User: How does this 63-residue minibinder sit on its target, a DUF4252 domain-containing protein from Sphingobacterium?

Starting design: MLKIEINPKIKESESDVNALIIFAADAIKSMSKFGKKKKKKLIKFLKELREALLKIIEKQEKQ

Target: MEKLIIAIALVFSGFTAQAQVSKVNEFINSLSKNQKEIKIFRFNSENIKDVAKLKDGDLFFDIKPMLSDSVLMNLQDLVICQIGTEQANESKSLENVIKKADLKTLYAIEQEGVLVQMLTSNIEDDVNMEDLLIDVKSYDNSRMTVMLMGKNLREFTSKGK

The two are predicted to dock like this:
Amino acid sequence: MEKLIIAIALVFSGFTAQAQVSKVNEFINSLSKNQKEIKIFRFNSENIKDVAKLKDGDLFFDIKPMLSDSVLMNLQDLVICQIGTEQANESKSLENVIKKADLKTLYAIEQEGVLVQMLTSNIEDDVNMEDLLIDVKSYDNSRMTVMLMGKNLREFTSKGK
Amino acid sequence: MLKIEINPKIKESESDVNALIIFAADAIKSMSKFGKKKKKKLIKFLKELREALLKIIEKQEKQ
Repeated sequence: MEKLIIAIALVFSGFTAQAQVSKVNEFINSLSKNQKEIKIFRFNSENIKDVAKLKDGDLFFDIKPMLSDSVLMNLQDLVICQIGTEQANESKSLENVIKKADLKTLYAIEQEGVLVQMLTSNIEDDVNMEDLLIDVKSYDNSRMTVMLMGKNLREFTSKGK
Repeated sequence: MLKIEINPKIKESESDVNALIIFAADAIKSMSKFGKKKKKKLIKFLKELREALLKIIEKQEKQ
């Protein structure tokens, strides 16, 4: 009885964190079958250096300046999902999936109809930050969402030197 | 109108603010209604963003 309760608690904690972020990733996977104005780029620890091959114009804005050598070394997965203005339904659906993930806001900047948000599953000081979601929404429903998954993601962007 | 929210559990450093300025400015420049004909409005926005974030640094240095 006691061992079962401990096992359920461990699975629940891991499942909850994984389920929140993985649901966003699962939704993005479903979008790849509708290849109108949707671009999806995926990198893992084996090919992460290929991020440098992204060209000007592949993305709405360049994310490479945010990807220092330290961040790249700690990344396990990087997903970029870009949705154009004529795919407003998909943009809104992705927004709803992100909202249901119930992530914590690190930064939010809004100007001229553009909202830039940086989100994570857990912001407590004693927790290794293992995910970072950067979501940029425009007035015309175009969207660029960047998911970083790995370890030590906060130490290189907010408190670390 | 510029709106900024920062989680109170995050302590800002100058490098964090600079990185945020570059990223947010590029994203807003690329995805806003700004066109080439409104380049001056974009430059004004970038100056306003920098000034607002530097005031945040100044408040942190006083504490």

Expert: The binder's first strand pairs backbone to backbone with target L106, A108 and E110. Its first helix lays L20, F23, A27 and I28 across a hydrophobic surface that includes target F61, M66, I109 and V116. Just beyond that helix, binder M31 nestles among target F60, F61, V136 and S138. All structures and binding effects here are computed, with none measured.

User: The first round changes the binder by L2F/K3E/L20F. What happens?

Expert: L2 touches target Q111, K3 pairs with the backbone of target E110, and L20 rests on target Y107 and I109. The combination is expected to reduce affinity, so the start remains the running best. No reliable pose emerges, and the responsible substitution cannot be singled out.

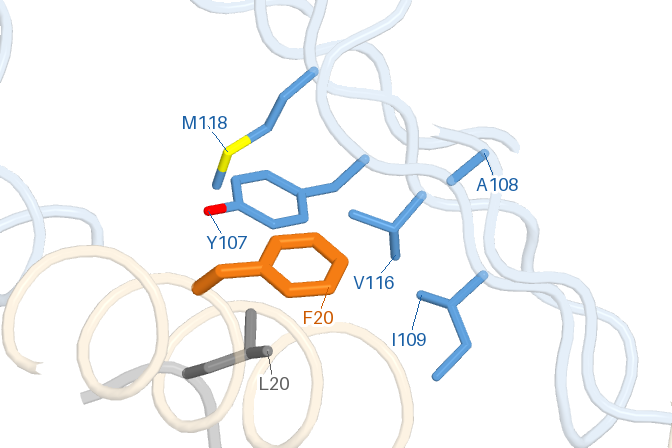
L20F is shown by target Y107, I109 and V116, with the old side chain gray, the new one orange and target residues blue. Throughout, dashed lines are the polar contacts of just the one model drawn; the text goes by what most predictions agree on, which may be fewer bonds.

User: What about D26K?

Expert: D26, in the first helix, hydrogen-bonds to the backbone of target D62. The variant is a poorer predicted binder. Lysine only grazes target F61 and P65, and its length or positive charge may suit this spot badly.

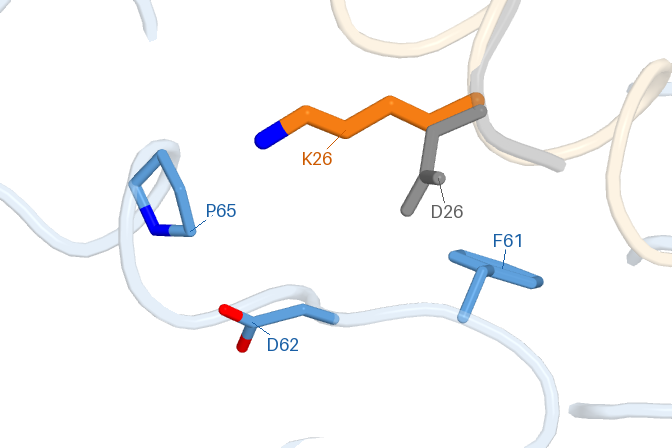
D26K is shown with target F61, D62 and P65.

User: And K3R?

Expert: K3 pairs with target E110 along the strand. Predicted affinity holds about steady. Arginine keeps the same backbone bond, which probably depends little on the side chain. A tie leaves the running best in place.

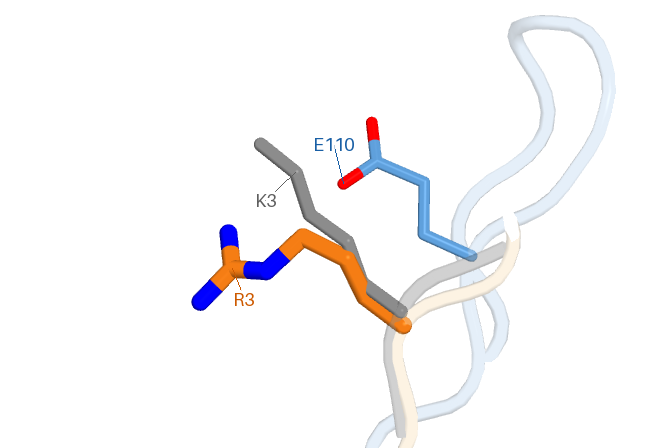
K3R appears beside target E110.

User: How does K9R fare?

Expert: K9, in the loop after the strand, touches target I123 and forms a salt bridge with target E124. The substitution is predicted to be harmless. Arginine preserves both contacts, presumably because it too is long and positive.

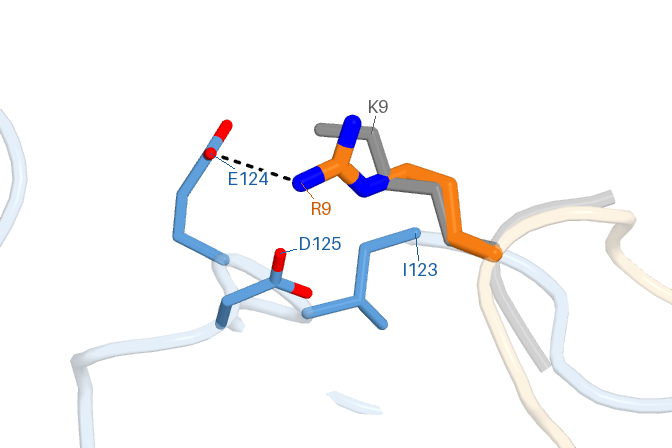
K9R is drawn with target I123, E124 and D125.

User: What does N7R do?

Expert: N7, in the same loop, hydrogen-bonds to the backbones of target T105 and L106 and lies against target L106 and I123. Predicted affinity falls sharply. The binder cannot be placed with confidence, suggesting that a bulky arginine cannot reproduce asparagine's compact polar fit.

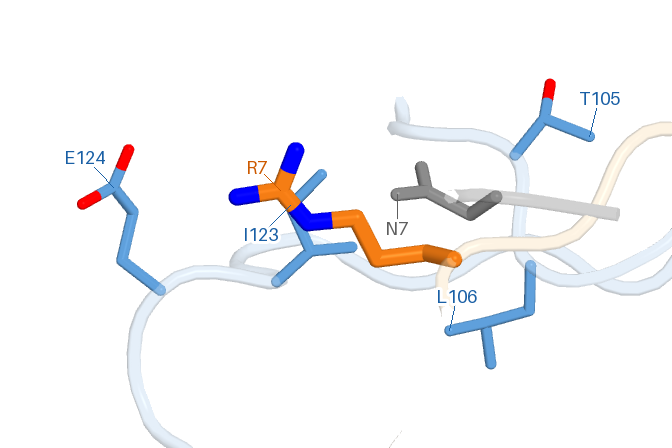
N7R is shown among target T105, L106, I123 and E124.

User: What comes of L2N/S30I/F45L?

Expert: L2 and the second helix's F45 both touch target Q111, while S30 hydrogen-bonds to the backbone of target F60. Together the substitutions are predicted to be harmful. N2 merely brushes target E110, I30 lies on target F60 and F61 without the bond, and L45 meets target I109 and Q111. Lost hydrogen bonds may contribute, but contacts also shift elsewhere, blurring the cause.

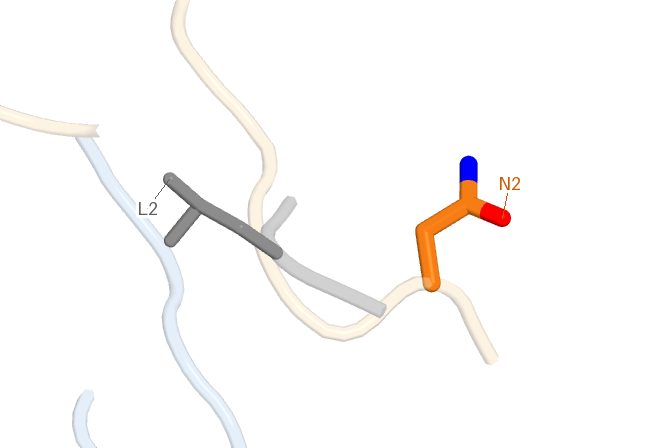
L2N is shown with the old binder laid onto the new pose and no target residue near enough to draw.

User: And I4F?

Expert: I4, on the strand, rests against target I109. Predicted affinity is about unchanged. Phenylalanine keeps that contact, so the site seems to accept another large hydrophobic residue. Elsewhere, binder L2 leaves target Q111, while binder D16 gains target E155 and F156.

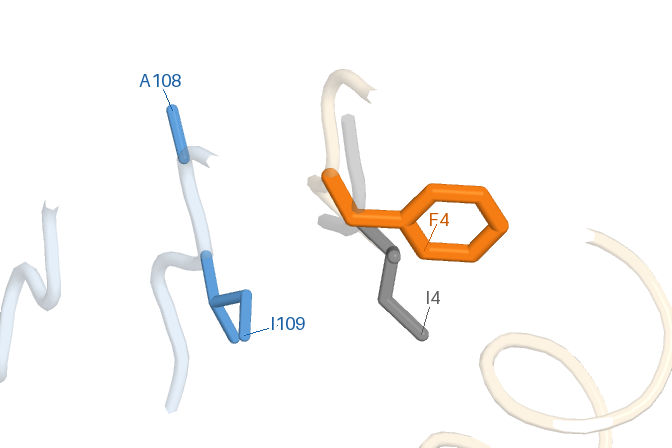
I4F appears with target A108 and I109.

User: How about D16Q/S30I/K33I?

Expert: D16, in the first helix, touches target S158, S30 bonds to target F60, and the loop residue K33 lies on target Y139. This is a poorer predicted binder, with no dependable pose to explain why. S30I has now appeared in two setbacks, though never alone.

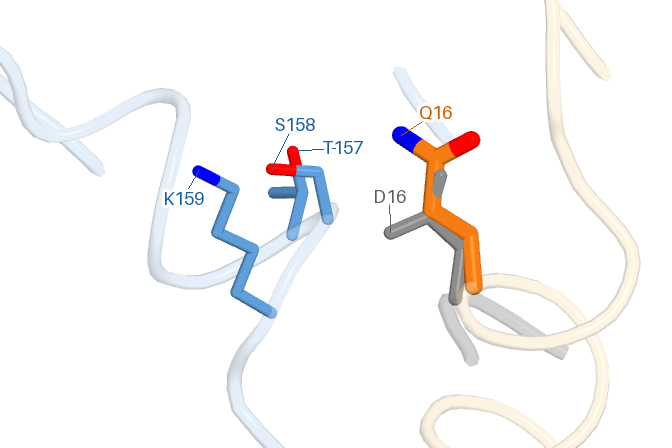
D16Q is drawn near target T157, S158 and K159.

User: What happens with E5I/I10L/D16K?

Expert: E5 pairs with the backbone of target A108, I10 touches target L106, Y107 and I123, and D16 meets target S158. Affinity is expected to stay about level. I5 keeps the pairing, L10 retains target L106 and Y107, and K16 skims target R154 and T157. The preserved pairing and loop packing may be enough.

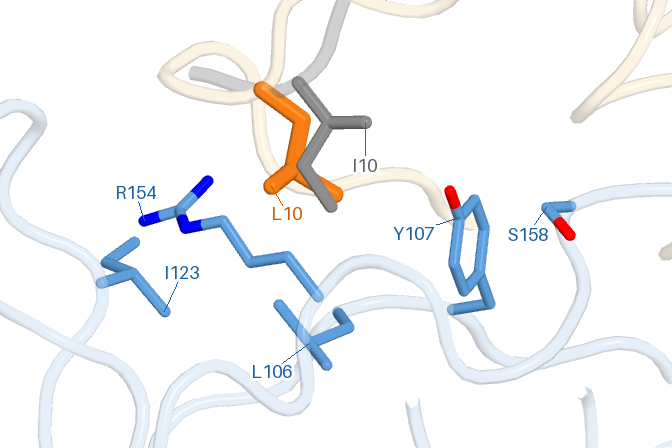
I10L is shown with target L106, Y107 and I123.

User: And K3R/I4L/F23L?

Expert: K3 pairs with target E110, I4 touches target I109, and F23 covers target F61, M66, V116, M118 and I134. Predicted affinity rises, and all three substitutions enter the running best. R3 and L4 keep the strand contacts, and L23 touches target F61, M66 and I134. Binder I22 now reaches target P65, and binder D26 leans on target F61. A smaller residue at 23 may let the helix settle differently, but this round does not isolate it.

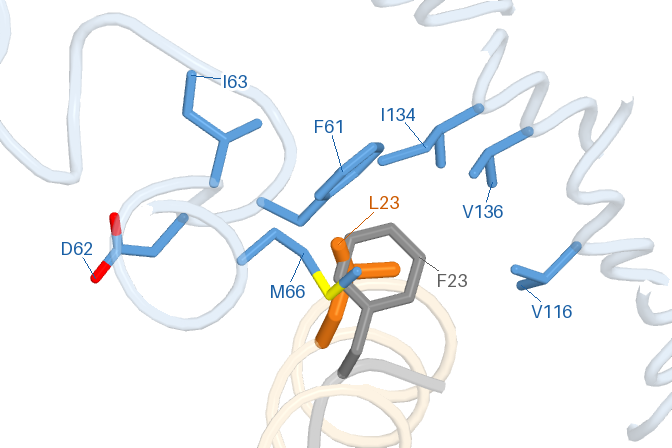
F23L is shown among target F61, M66, V116 and I134.

User: On that design, what does M31F do?

Expert: M31 sits against target F60, V136 and S138, and its backbone bonds to the last. The substitution is expected to reduce affinity greatly. No trustworthy pose remains, perhaps because a rigid ring fits poorly where flexible methionine can adapt.

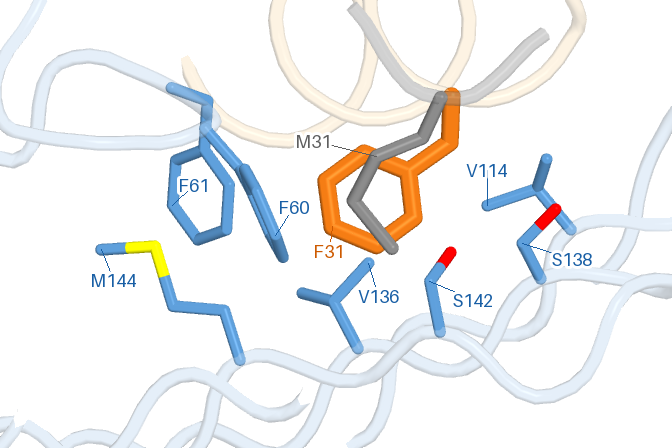
M31F is drawn with target F60, F61, V136 and S138.

User: What about I22K?

Expert: I22, in the first helix, touches target P65. The result is a far poorer predicted binder. Lysine finds no stable partner, and binder D26 loses its hold on target F61 and D62. As with D26K, a positive charge on this stretch may unsettle the helix's seating.

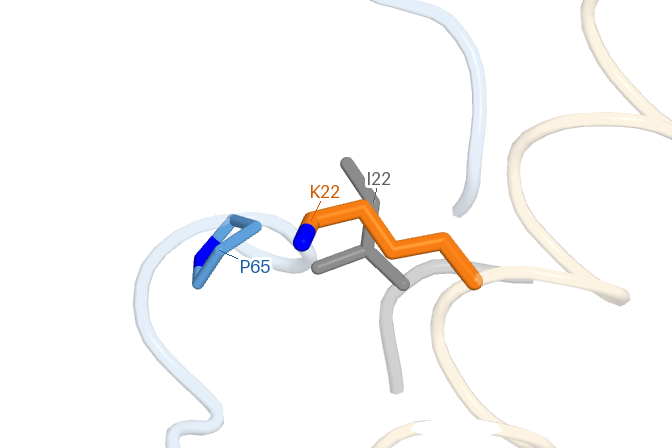
I22K appears beside target P65.

User: And L4A?

Expert: L4 lies against target I109. Predicted affinity falls. Alanine scarcely reaches target A108 and I109. Since isoleucine, phenylalanine and leucine all make fuller contact, this position probably needs hydrophobic bulk.

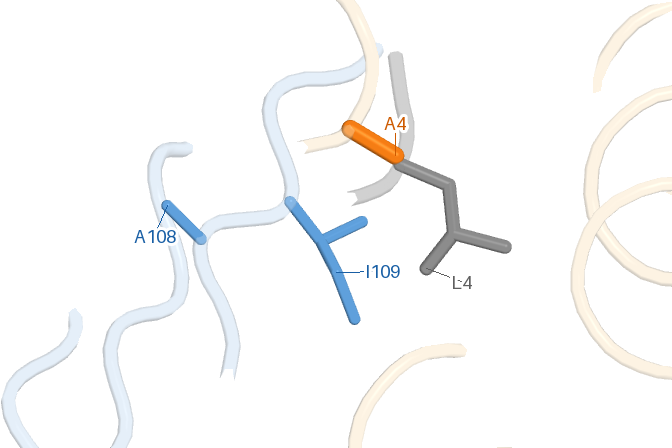
L4A is shown with target A108 and I109.

User: How does E5R/D26N/K38N fare?

Expert: E5 pairs with target A108, D26 touches target F61 and bonds to target D62, and K38, in the second helix, grazes target E112. The set is predicted to be harmless but offers no gain, so it is left behind. R5 keeps the pairing, N26 retains only target F61, and N38 has no lasting contact. The bond to target D62 thus looks dispensable, pointing to lysine itself as the trouble in D26K.

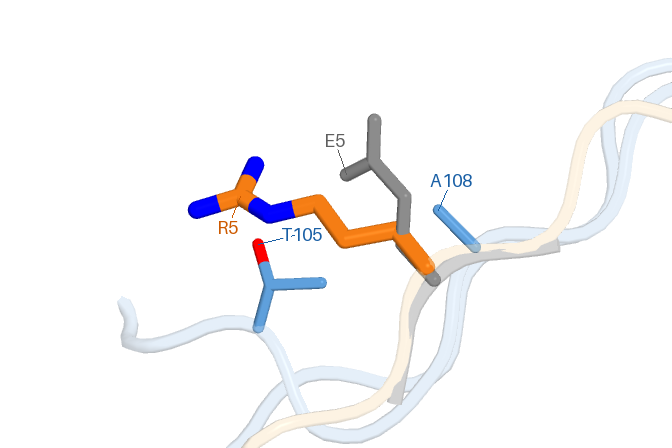
E5R is drawn near target T105 and A108.

User: What comes of K33M?

Expert: K33 lies on target Y139. The substitution is predicted to be harmful. Methionine touches the same tyrosine, so the contacts leave this result unexplained.

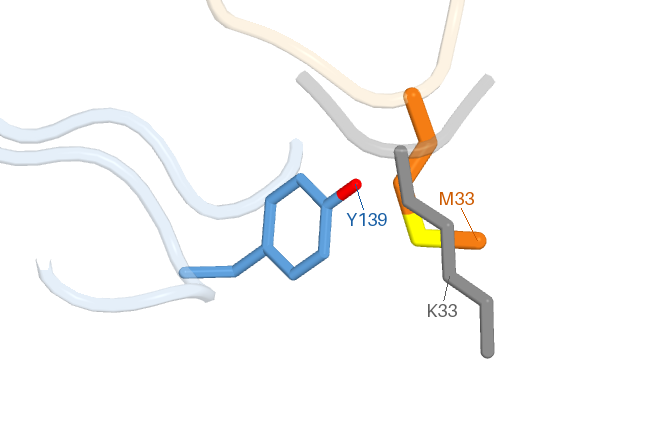
K33M appears with target Y139.

User: And E12L?

Expert: E12, in the loop before the first helix, touches and hydrogen-bonds to target Y107 and forms a salt bridge with target R154. The substitution is expected to enhance affinity greatly, and it joins the running best. Leucine itself hardly touches target Y107, but binder D16 now hydrogen-bonds to that tyrosine, and binder M1 pairs with target E112. A few contacts disappear, including binder I22's with target P65. The benefit seems indirect: removing glutamate may let the interface rearrange and the strand pairing extend.

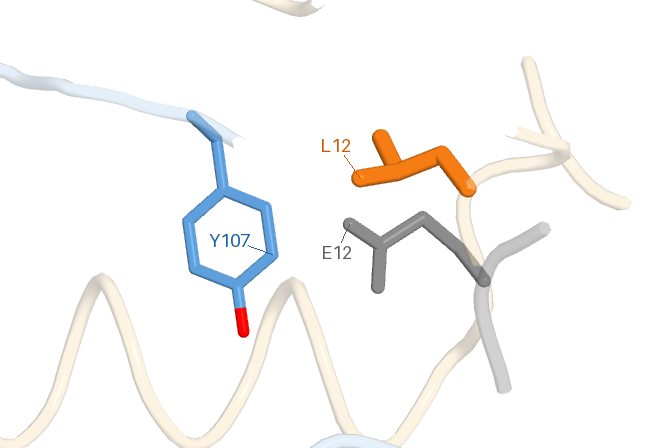
E12L is shown by target Y107, with the old binder laid onto the new pose.

User: From there, what does E5Y/S15D/M31F do?

Expert: E5 pairs with target A108, S15 in the first helix brushes target T157, and M31 fills the site around target F60, F61, V136 and S138. Predicted affinity falls steeply. Y5 keeps the pairing and adds target T105, D15 makes only glancing contacts, and F31 stays in the site. However, binder M1 loses target E112, and binder L4 loses target I109. M31F is the likeliest cause, given its earlier effect alone.

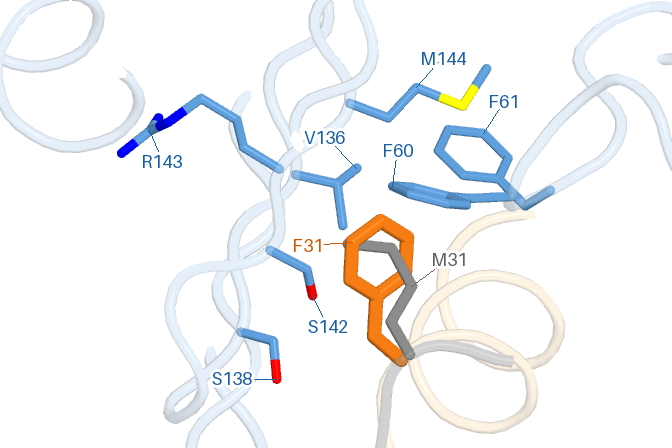
M31F is shown among target F60, F61, V136, S138 and M144.

User: And E5Y/N18D/M31F?

Expert: E5 and M31 start from those same contacts, while N18, in the first helix, has no consistent target partner. This is a much poorer predicted binder. Y5 again adds target T105, D18 stays unengaged, and F31 keeps only target F60, V136 and S138. Neighbouring binder S30 and S32 also lose packing. That fits a poorly accommodated ring, though the other substitutions may contribute.

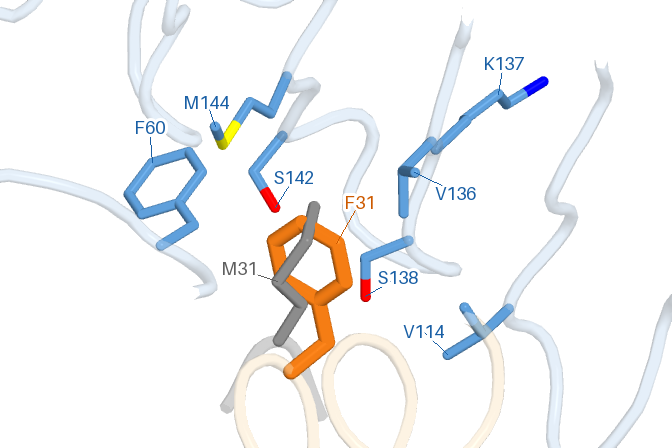
M31F is drawn with target F60, V114, V136 and S138.

User: Which design is best overall, and what does this target want?

Expert: The best carries K3R/I4L/E12L/F23L. It is a far better predicted binder than the start, with a confidently modelled interface.

Final design: MLRLEINPKIKLSESDVNALIILAADAIKSMSKFGKKKKKKLIKFLKELREALLKIIEKQEKQ

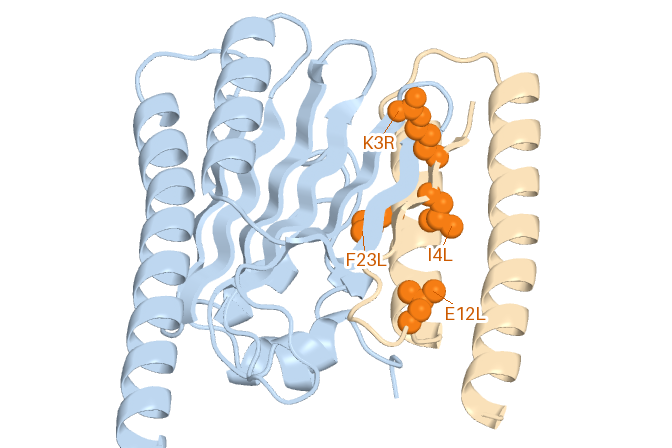
The whole final complex shows the target in pale blue, the binder in pale orange and side chains that differ from the start as orange spheres.

The predictions favor an extended backbone pairing, with binder positions 1, 3, 5 and 7 meeting target E112, E110, A108 and L106. Along it, position 3 accepts lysine or arginine, position 5 appears tolerant, position 4 wants a sizeable hydrophobic side chain, and position 7 prefers asparagine to arginine.

They also favor hydrophobic residues at binder positions 10, 20, 23 and 28 over the surface formed by target F61, M66, Y107, I109, V114 and V116, with flexible methionine at 31. Leucine is preferred to glutamate at binder position 12, leaving binder D16 to engage target Y107 and R154. In the binder, they argue against alanine at 4, lysine at 22 or 26, phenylalanine at 31 and methionine at 33.